The target is a winged helix-turn-helix domain-containing protein from Nitrogeniibacter aestuarii, possibly a single domain of it: MTQTLKLSVRVFVDDTIALGPGKLSLLESIADNGSISAAARAMGMSYARAWRLVDDMNRCFKTPLVITASGGKHGGGARVTDEGRQMLSVYREMQARVREAAADGYARIQPLLREHTED

The starting binder is a nanobody of 118 residues: QVQLQESGGGLVQAGGSLRLSCAASGSTFGFHMMGWYRQAPGKEREFVAAIIDNGDTDYADSVKGRFTISRDNAKNTVYLQMNSLKPEDTAVYYCAVYLKFAIGLRYWGQGTQVTVSS

Predicted complex (target, then binder):
């Protein structure tokens, strides 16, 4: 399939993205891997970037979405809070409803698109 | 108490270079991440570069390849080498430091002006 509809929803506080596709994926990766370091590795991003994105995300919400976990003796673990899991669920539902709303518009655009871009 | 001393700002012609320094003190356990943000007139403060205590780095796309961040852990000092400066880089540059073992605890410097003339 050469034509696709790619949608992303970004929620901002000031100029900071509070929720978006990248931060959502990072939040999921932390939930799956139990640490920011392992999550970053799984996503192919630097640890410094992952850590900063977590910090940015946490600053956008009244309570943190990610906290340190005491899983090891030296720390280094992280977990997604109840609020973080709620935000994952809310964001995914919002994406689904936006896709439904965009369906008619996309159908009107499709016949005007090329199958492939010209070289 | 955490104290930050920034230096190295100034006026430079486009294509030139500057090196910013920020010395941090007042943390018992040291600093996990140190970095730089900047704020141009009428705009929000934006991320420039950061470095973790193990040397791992992150850069904004707009400065990657032109700016290099480094740190001296013994002196708790972070440096930003800014090369190939453009008028768009004109801003107040703020040092930011993050304490070890305290996610979300960030301290700001007073800022140093960088002005790039054409």
């Amino acid at each position: 399939m050469t034509q696709t509809l790619k949608l992303s929803v970004r929620v901002f506080v000031d100029d900071t993205i509070a929720l978006g596709p990248g931060k959502l994926s990072l939040l999921e990766s932390i939930a799956d891997n139990g640490s920011i370091s392992a999550a970053a590795r799984a996503m192919g991003m630097s640890y410094a970037r992952a850590w900063r994105l977590v910090d940015d995300m946490n600053r956008c919400f009244k309570t943190p979405l990610v906290i340190t976990a005491s899983g090891g003796k030296h720390g280094g673990g992280a977990r997604v809070t109840d609020e973080g899991r709620q935000m994952l669920s809310v964001y995914r539902e919002m994406q689904a409803r936006v896709r439904e709303a965009a369906a008619d518009g996309y159908a009107r655009i499709q016949p005007l698109l090329r199958e492939h871009t010209e070289d | 108490q955490v104290q930050l001393q920034e230096s190295g700002g100034g006026l430079v012609q486009a294509g030139g270079s500057l090196r910013l320094s920020c010395a941090a003190s007042g943390s018992t356990f040291g600093f996990h991440m140190m970095g730089w943000y900047r704020q141009a007139p009428g705009k929000e403060r934006e991320f420039v570069a950061a470095i973790i205590d193990n040397g791992d780095t992150d850069y904004a796309d707009s400065v990657k390849g032109r700016f290099t961040i480094s740190r001296d852990n013994a002196k708790n000092t972070v440096y930003l080498q800014m090369n190939s400066l453009k008028p768009e880089d004109t801003a107040v540059y703020y040092c930011a430091v993050y304490l070890k073992f305290a996610i979300g605890l960030r301290y700001w410097g007073q800022g140093t002006q960088v002005t790039v003339s054409s």

The site is largely helical and runs from the target's Ser46 to its Arg59. It offers two aromatic side chains, Tyr47 and Trp51, and the small Ala48, with arginines at 49, 52 and 59 and aspartates at 55 and 56 close by. All three of the binder's complementarity-determining regions (CDRs) reach this surface. Both chains are numbered sequentially, without an antibody numbering scheme.

All structures and outcomes here come from computation, not from an assay. Each trial makes one or more substitutions in the binder and compares the variant with the reference, the best design up to that point.

## Trial 1: position 106

Arg106→Ala shortens a CDR3 side chain that lies against the target's Arg59, bringing two positive charges close together. Predicted affinity falls, and the starting design remains the reference. Alanine only grazes the target's Arg59, and the binder's Gly104 loses its backbone hydrogen bond to that residue. New contacts form elsewhere, but the long side chain apparently gives more in packing and loop support than it costs in repulsion.

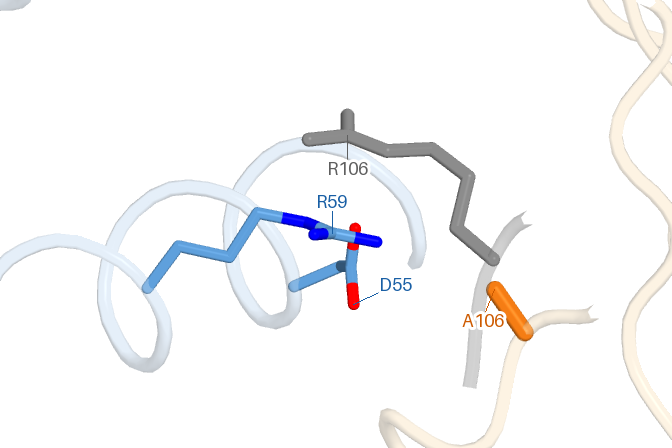
Arg106→Ala beside the target's Asp55 and Arg59, with the old side chain in gray, the new one in orange and target residues in blue. The close-ups each come from a single predicted structure, whose polar contacts are dashed; the description keeps to bonds found in a majority of the models.

## Trial 2: position 59

Tyr59→His alters a CDR2 residue with no consistent contact with the target. Predicted affinity is essentially unchanged, so the tyrosine stays. His59 forms a hydrogen bond to the target's Arg49, but through its backbone, which may be why the choice of side chain matters little.

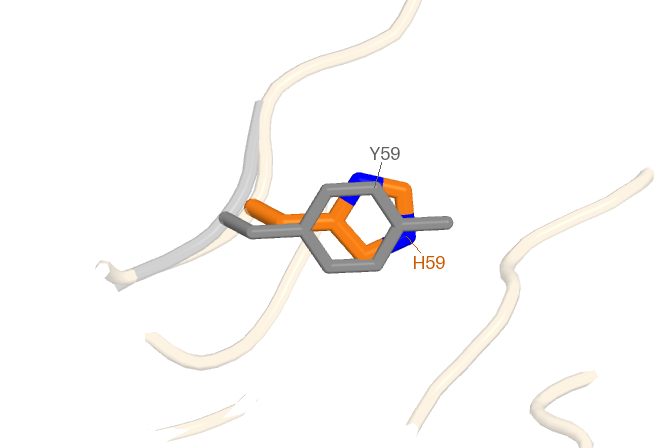
Tyr59→His, with no target residue near enough to be drawn.

## Trial 3: position 33

Met33→Ile replaces a CDR1 side chain that rests on the target's Trp51 and Arg52. The result is a steep fall in predicted affinity, and the substitution is dropped. No reliable pose emerges, so the new contacts are unknown. Methionine is unbranched and flexible, whereas isoleucine branches next to the backbone and may be unable to fit the same space.

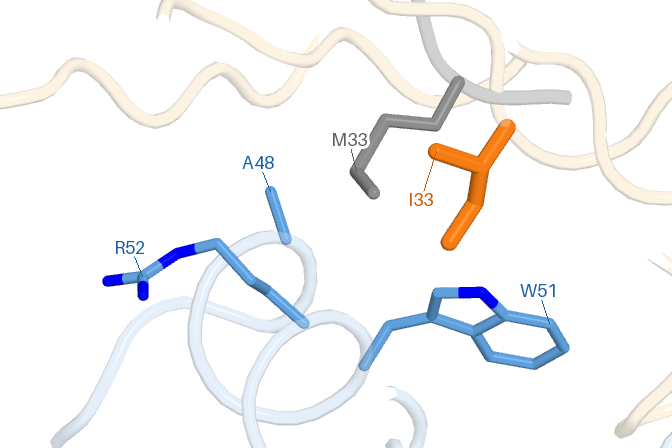
Met33→Ile with the target's Ala48, Trp51 and Arg52.

## Trial 4: positions 32 and 52

His32→Gln + Ile52→Leu changes both CDR1 and CDR2. His32 packs against the target's Tyr47 and Trp51 and hydrogen-bonds to the former, while Ile52 touches the target's Tyr47 and Ala48. Predicted affinity falls, and neither substitution is kept. Leu52 retains its partners, but Gln32 reaches only the target's Trp51. Losing the ring's contact with the target's Tyr47 is a plausible cause, although the leucine may share the cost.

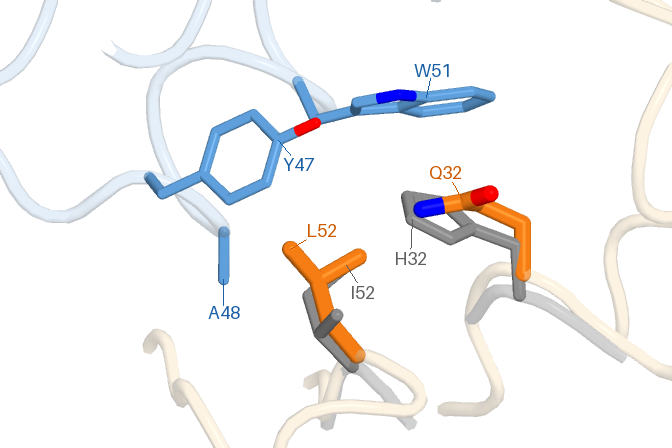
His32→Gln + Ile52→Leu with the target's Tyr47, Ala48 and Trp51.

## Trial 5: positions 58 and 59

Asp58→Gly + Tyr59→Lys affects neighbors in CDR2. Asp58 lies against the target's Ala48 and Arg49 and forms a salt bridge with its Arg52, whereas Tyr59 has no regular partner. Predicted affinity falls sharply, leaving the reference as it is. The variant cannot be placed with confidence. Removing a negative charge and adding a positive one probably suits this arginine-rich patch poorly, and glycine may also loosen the backbone.

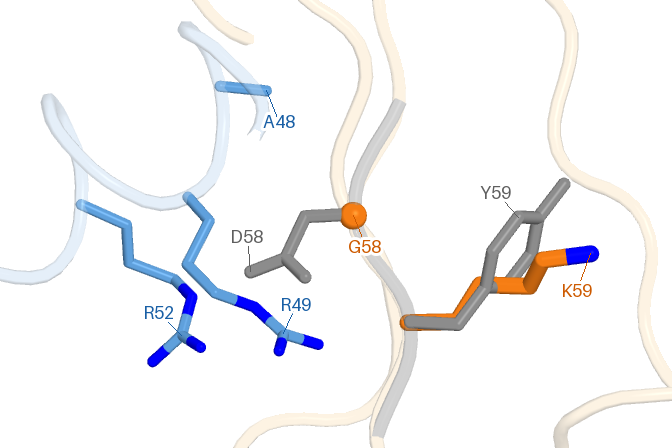
Asp58→Gly + Tyr59→Lys, laid onto the earlier design's pose, with the target's Ala48, Arg49 and Arg52.

## Trial 6: position 52

Ile52→Val removes one carbon from the CDR2 side chain that touches the target's Tyr47 and Ala48. Predicted affinity rises, and this variant becomes the reference. Valine keeps both contacts, and the binder's Met33 now reaches the target's Ala48 as well. The smaller side chain may leave the methionine room to settle against the helix.

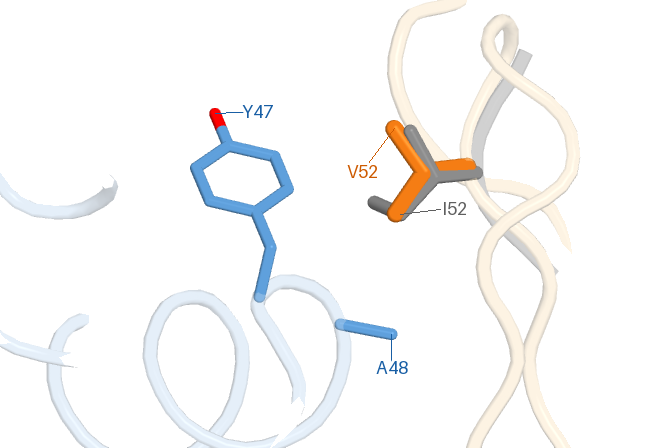
Ile52→Val with the target's Tyr47 and Ala48.

## Trial 7: positions 33 and 106

Met33→Val + Arg106→Glu shortens the residue lying on the target's Ala48 and Trp51 and reverses the charge beside its Arg59. Predicted affinity falls a long way, and the pair is discarded. Glu106 makes a salt bridge with the target's Arg59 but also approaches the like charge of its Asp55. Val33 touches only the target's Trp51, and the binder's His32 and Gly104 lose hydrogen bonds. Either substitution could be responsible, since both positions have already proved sensitive. A new salt bridge does not guarantee a better interface.

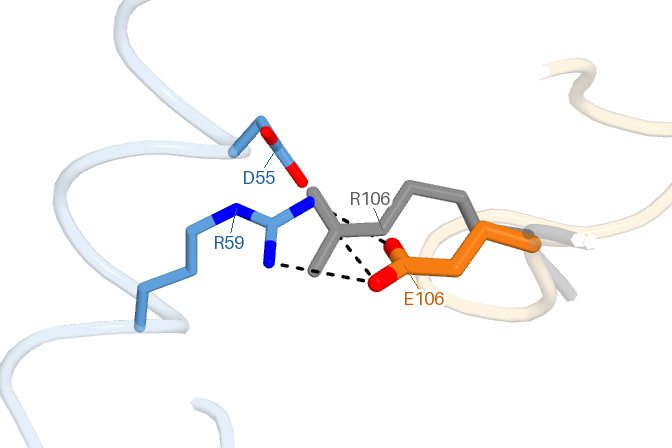
Arg106→Glu, with the old binder laid onto the new pose, beside the target's Asp55 and Arg59.

## Trial 8: positions 32, 52 and 59

His32→Phe + Val52→Ile + Tyr59→Lys combines three substitutions. In the reference, His32 packs against and hydrogen-bonds to the target's Tyr47 and Trp51, Val52 touches its Tyr47 and Ala48, and Tyr59 has no steady partner. This time predicted affinity rises, and all three are carried forward.

Phe32 covers both aromatic residues without hydrogen bonds, Ile52 keeps the valine's partners, and Lys59 stays clear of the target. The binder's Asp56 also gains packing against the target's Ala48. A larger, nonpolar ring should suit the aromatic patch, making Phe32 a likely contributor, but this trial cannot apportion the gain. The tolerance of Lys59 does point toward Asp58→Gly as the main problem in trial 5.

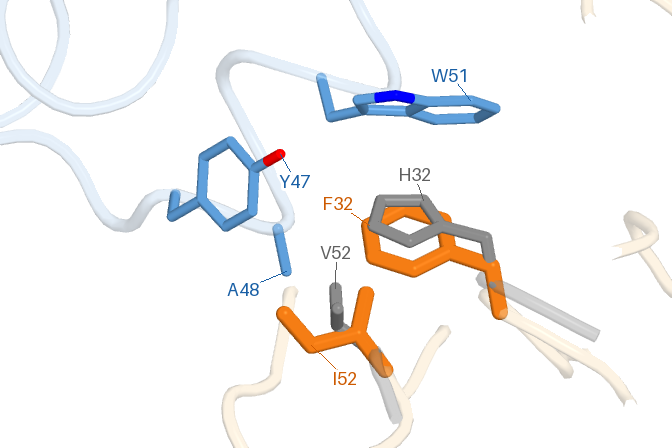
His32→Phe and Val52→Ile with the target's Tyr47, Ala48 and Trp51.

## Trial 9: positions 32 and 104

Phe32→Tyr + Gly104→Val adds a hydroxyl to the ring on the target's Tyr47 and Trp51, and a side chain to the CDR3 glycine whose backbone bonds to its Arg59. A large fall in predicted affinity rules out the pair, and no dependable pose is found. Valine may be unable to adopt the glycine's backbone geometry, or the hydroxyl may lack room, and the two effects cannot be separated.

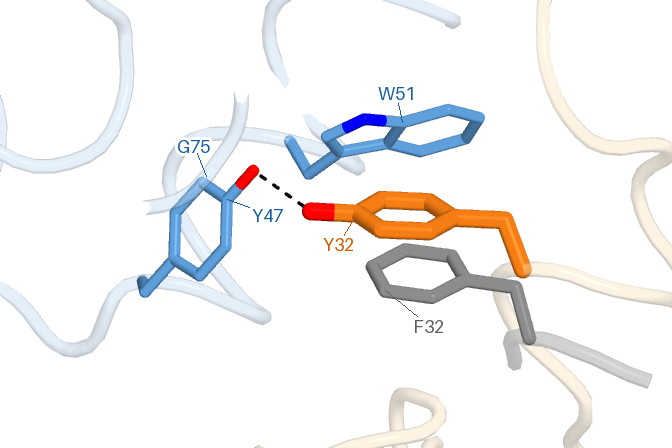
Phe32→Tyr with the target's Tyr47, Trp51 and Gly75.

## Trial 10: positions 98 and 101

Tyr98→Ser + Phe101→Leu removes two rings from CDR3. Tyr98 packs against the target's Trp51 and Asp55 and hydrogen-bonds to the latter, while Phe101 lies on its Gly72 and Lys73. Predicted affinity rises, making this variant the reference.

The pose shifts. Ser98 still touches the target's Trp51, Leu101 just brushes its Thr68, and the binder's Gly104 gives up its bond to the target's Arg59. Meanwhile the binder's Ile103 gains packing against the target's Trp51, Val54 and Asp55. The smaller side chains probably let the loop seat differently, with the benefit arising at a residue that was not substituted. Neither change can take the credit alone.

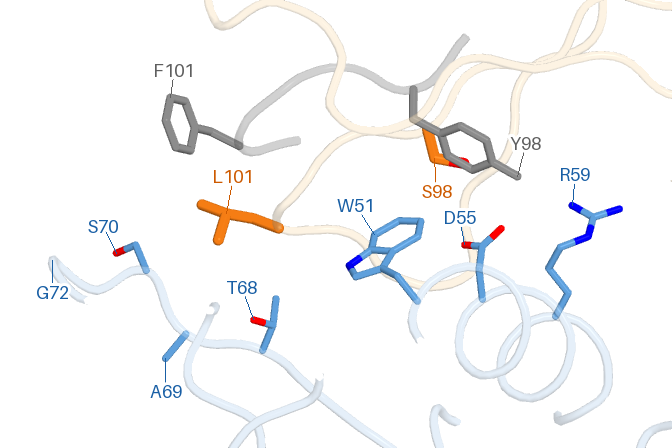
Tyr98→Ser + Phe101→Leu with target residues including Trp51, Asp55, Arg59, Thr68 and Gly72.

## Trial 11: position 57

Thr57→Met lengthens a CDR2 residue whose backbone hydrogen-bonds to the target's Ser46. Predicted affinity holds about level, and threonine is retained. Met57 makes the same bond, as expected of a contact that does not use the side chain.

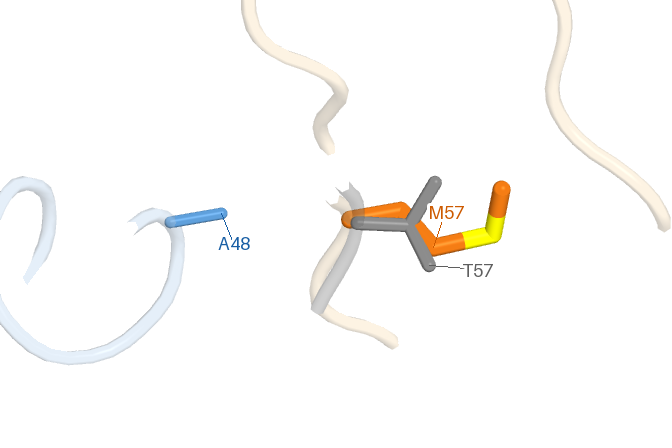
Thr57→Met near the target's Ala48.

## Trial 12: positions 32 and 33

Phe32→Leu + Met33→Phe moves the aromatic ring one place along CDR1. Phe32 covers the target's Tyr47 and Trp51, and Met33 spans its Ala48, Trp51 and Arg52. Predicted affinity falls steeply, and the reference stands. Leu32 loses the target's Tyr47, Phe33 loses its Ala48, and the binder's Ile103 no longer makes a backbone hydrogen bond to the target's Asn58. Both replacements are hydrophobic, which suggests that shape matters here as well as nonpolar character.

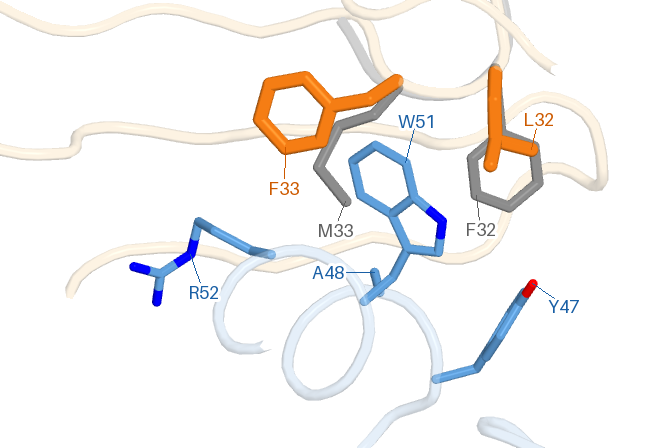
Phe32→Leu + Met33→Phe with the target's Tyr47, Ala48, Trp51 and Arg52.

## Trial 13: position 106

Arg106→Leu removes a charge that, in the current pose, forms salt bridges with the target's Asp55 and Asp56 while the side chain still lies against its Arg59. The fall in predicted affinity is large, so arginine stays. Leu106 packs against the target's Trp51 and Asp55, but the salt bridges are gone, and the binder's Met33 and Ile103 both lose packing. Arginine seems to supply a combination of reach and positive charge that alanine, glutamate and leucine all lack.

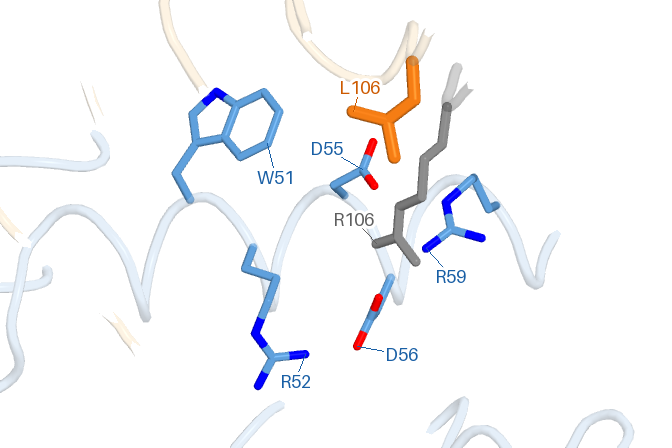
Arg106→Leu with the target's Trp51, Arg52, Asp55, Asp56 and Arg59.

## Trial 14: position 104

Gly104→Ser adds a small side chain where the CDR3 backbone now hydrogen-bonds to the target's Asp55. Predicted affinity falls heavily, and the substitution is not adopted. Ser104 makes only glancing contact with the target's Asp55 and Arg59, and the neighboring Ile103 loses its backbone bond to the target's Asn58. The loop probably needs glycine's conformational freedom or lack of bulk, which would also account for the valine variant in trial 9.

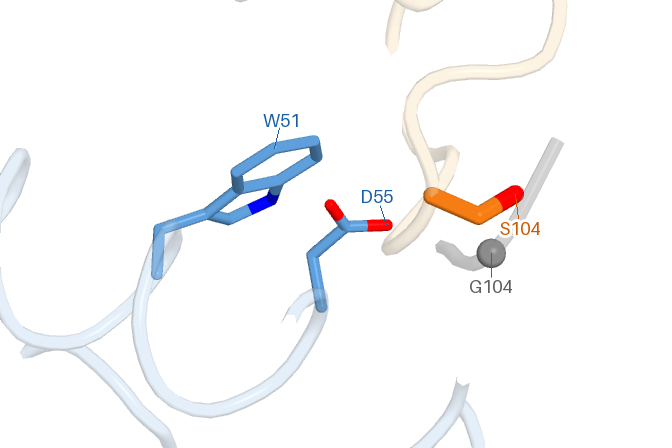
Gly104→Ser, with the old binder laid onto the new pose, beside the target's Trp51 and Asp55.

## Trial 15: position 32

Phe32→Leu, now on its own, replaces the ring that covers the target's Tyr47 and Trp51. Predicted affinity falls, and phenylalanine is kept. Like glutamine earlier, leucine reaches only the target's Trp51, and added packing between the binder's Ile103 and the target's Asn58 does not compensate. A ring appears necessary to engage both aromatic residues. The loss is smaller than in trial 12, implying that Met33→Phe carried a cost of its own there.

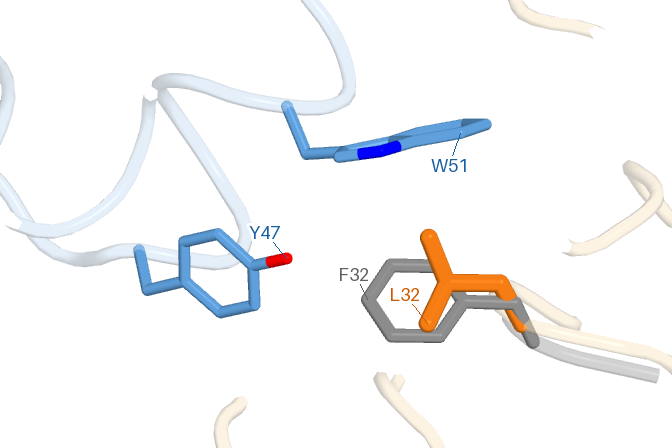
Phe32→Leu with the target's Tyr47 and Trp51.

## Trial 16: position 102

Ala102→Lys places a positive charge on a CDR3 residue that only skims the target's Asp55. There is no appreciable change in predicted affinity, and the reference keeps its alanine. Lys102 finds no lasting partner, presumably because it points toward solvent rather than toward the aspartate.

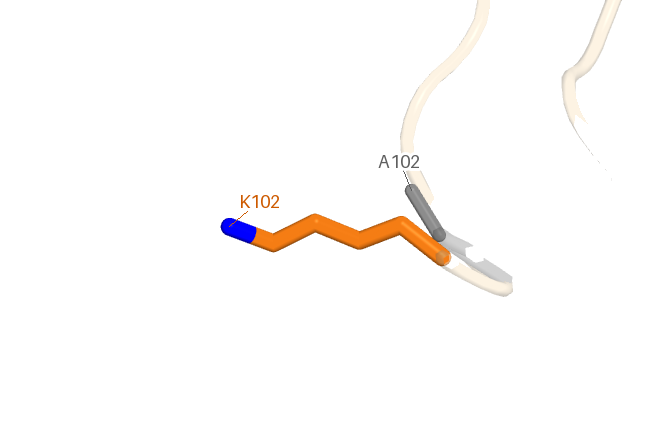
Ala102→Lys, with no target residue within drawing distance.

## Trial 17: positions 57, 58 and 103

Thr57→Trp + Asp58→Trp + Ile103→Leu alters CDR2 and CDR3 together. Thr57 bonds through its backbone to the target's Ser46, and Asp58 touches the target's Ala48 and forms salt bridges with its Arg49 and Arg52. Ile103 packs against the target's Trp51, Val54, Asp55 and Thr68, with a backbone bond to its Asn58. Predicted affinity falls sharply, and none of the three is kept. With no trustworthy pose, the cause is uncertain: lost salt bridges, crowding by the tryptophans and a poorer fit at position 103 are all possible.

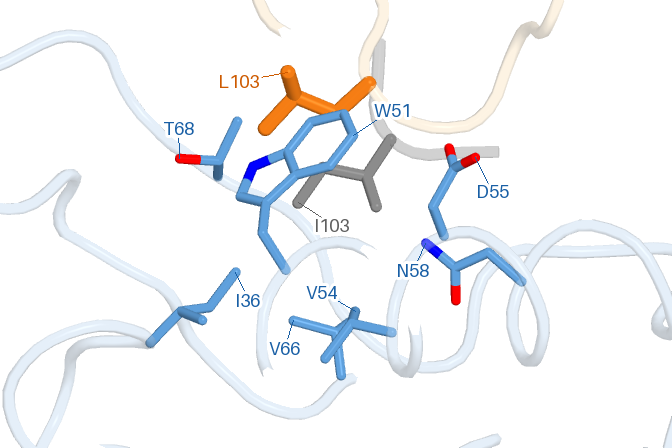
Ile103→Leu, laid onto the earlier design's pose, with target residues including Trp51, Val54, Asp55, Asn58 and Thr68.

## The resulting design

The best design overall is the variant from trial 10: QVQLQESGGGLVQAGGSLRLSCAASGSTFGFFMMGWYRQAPGKEREFVAAIIDNGDTDKADSVKGRFTISRDNAKNTVYLQMNSLKPEDTAVYYCAVSLKLAIGLRYWGQGTQVTVSS

It differs from the start by His32→Phe + Tyr59→Lys + Tyr98→Ser + Phe101→Leu, position 52 having returned to isoleucine. Its predicted affinity is far higher, and its interface is modelled with confidence.

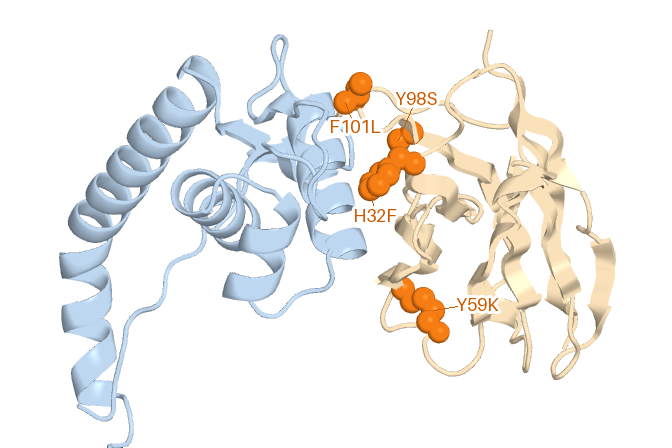
The whole final complex, with the target in pale blue, the binder in pale orange and side chains that differ from the start as orange spheres.

## What the target wants

The predictions favor close nonpolar packing around the target's Tyr47, Ala48 and Trp51. On the binder, this means a ring at position 32, with phenylalanine present in the best design, a flexible methionine at 33, and isoleucine or valine at 52. In CDR3, the smaller pair Ser98 and Leu101 is preferred to the original aromatic pair, accompanying a pose in which Ile103 lies across the target's Trp51, Val54 and Asp55.

Complementary charges flank this core. The binder's Asp58 pairs with the target's Arg49 and Arg52, and the binder's Arg106 with the target's Asp55 and Asp56. Backbone hydrogen bonds from binder positions 57, 103 and 104 add further attachment, and 104 is best left as glycine.

The predictions argue against branched or aromatic residues at binder position 33, losing the ring at 32, and adding a side chain at 104. Every variant lacking the binder's Asp58 or Arg106 also fares worse, even though Arg106 sits beside a like charge. Binder positions 57, 59 and 102 accept the single substitutions tried there, but with no predicted gain.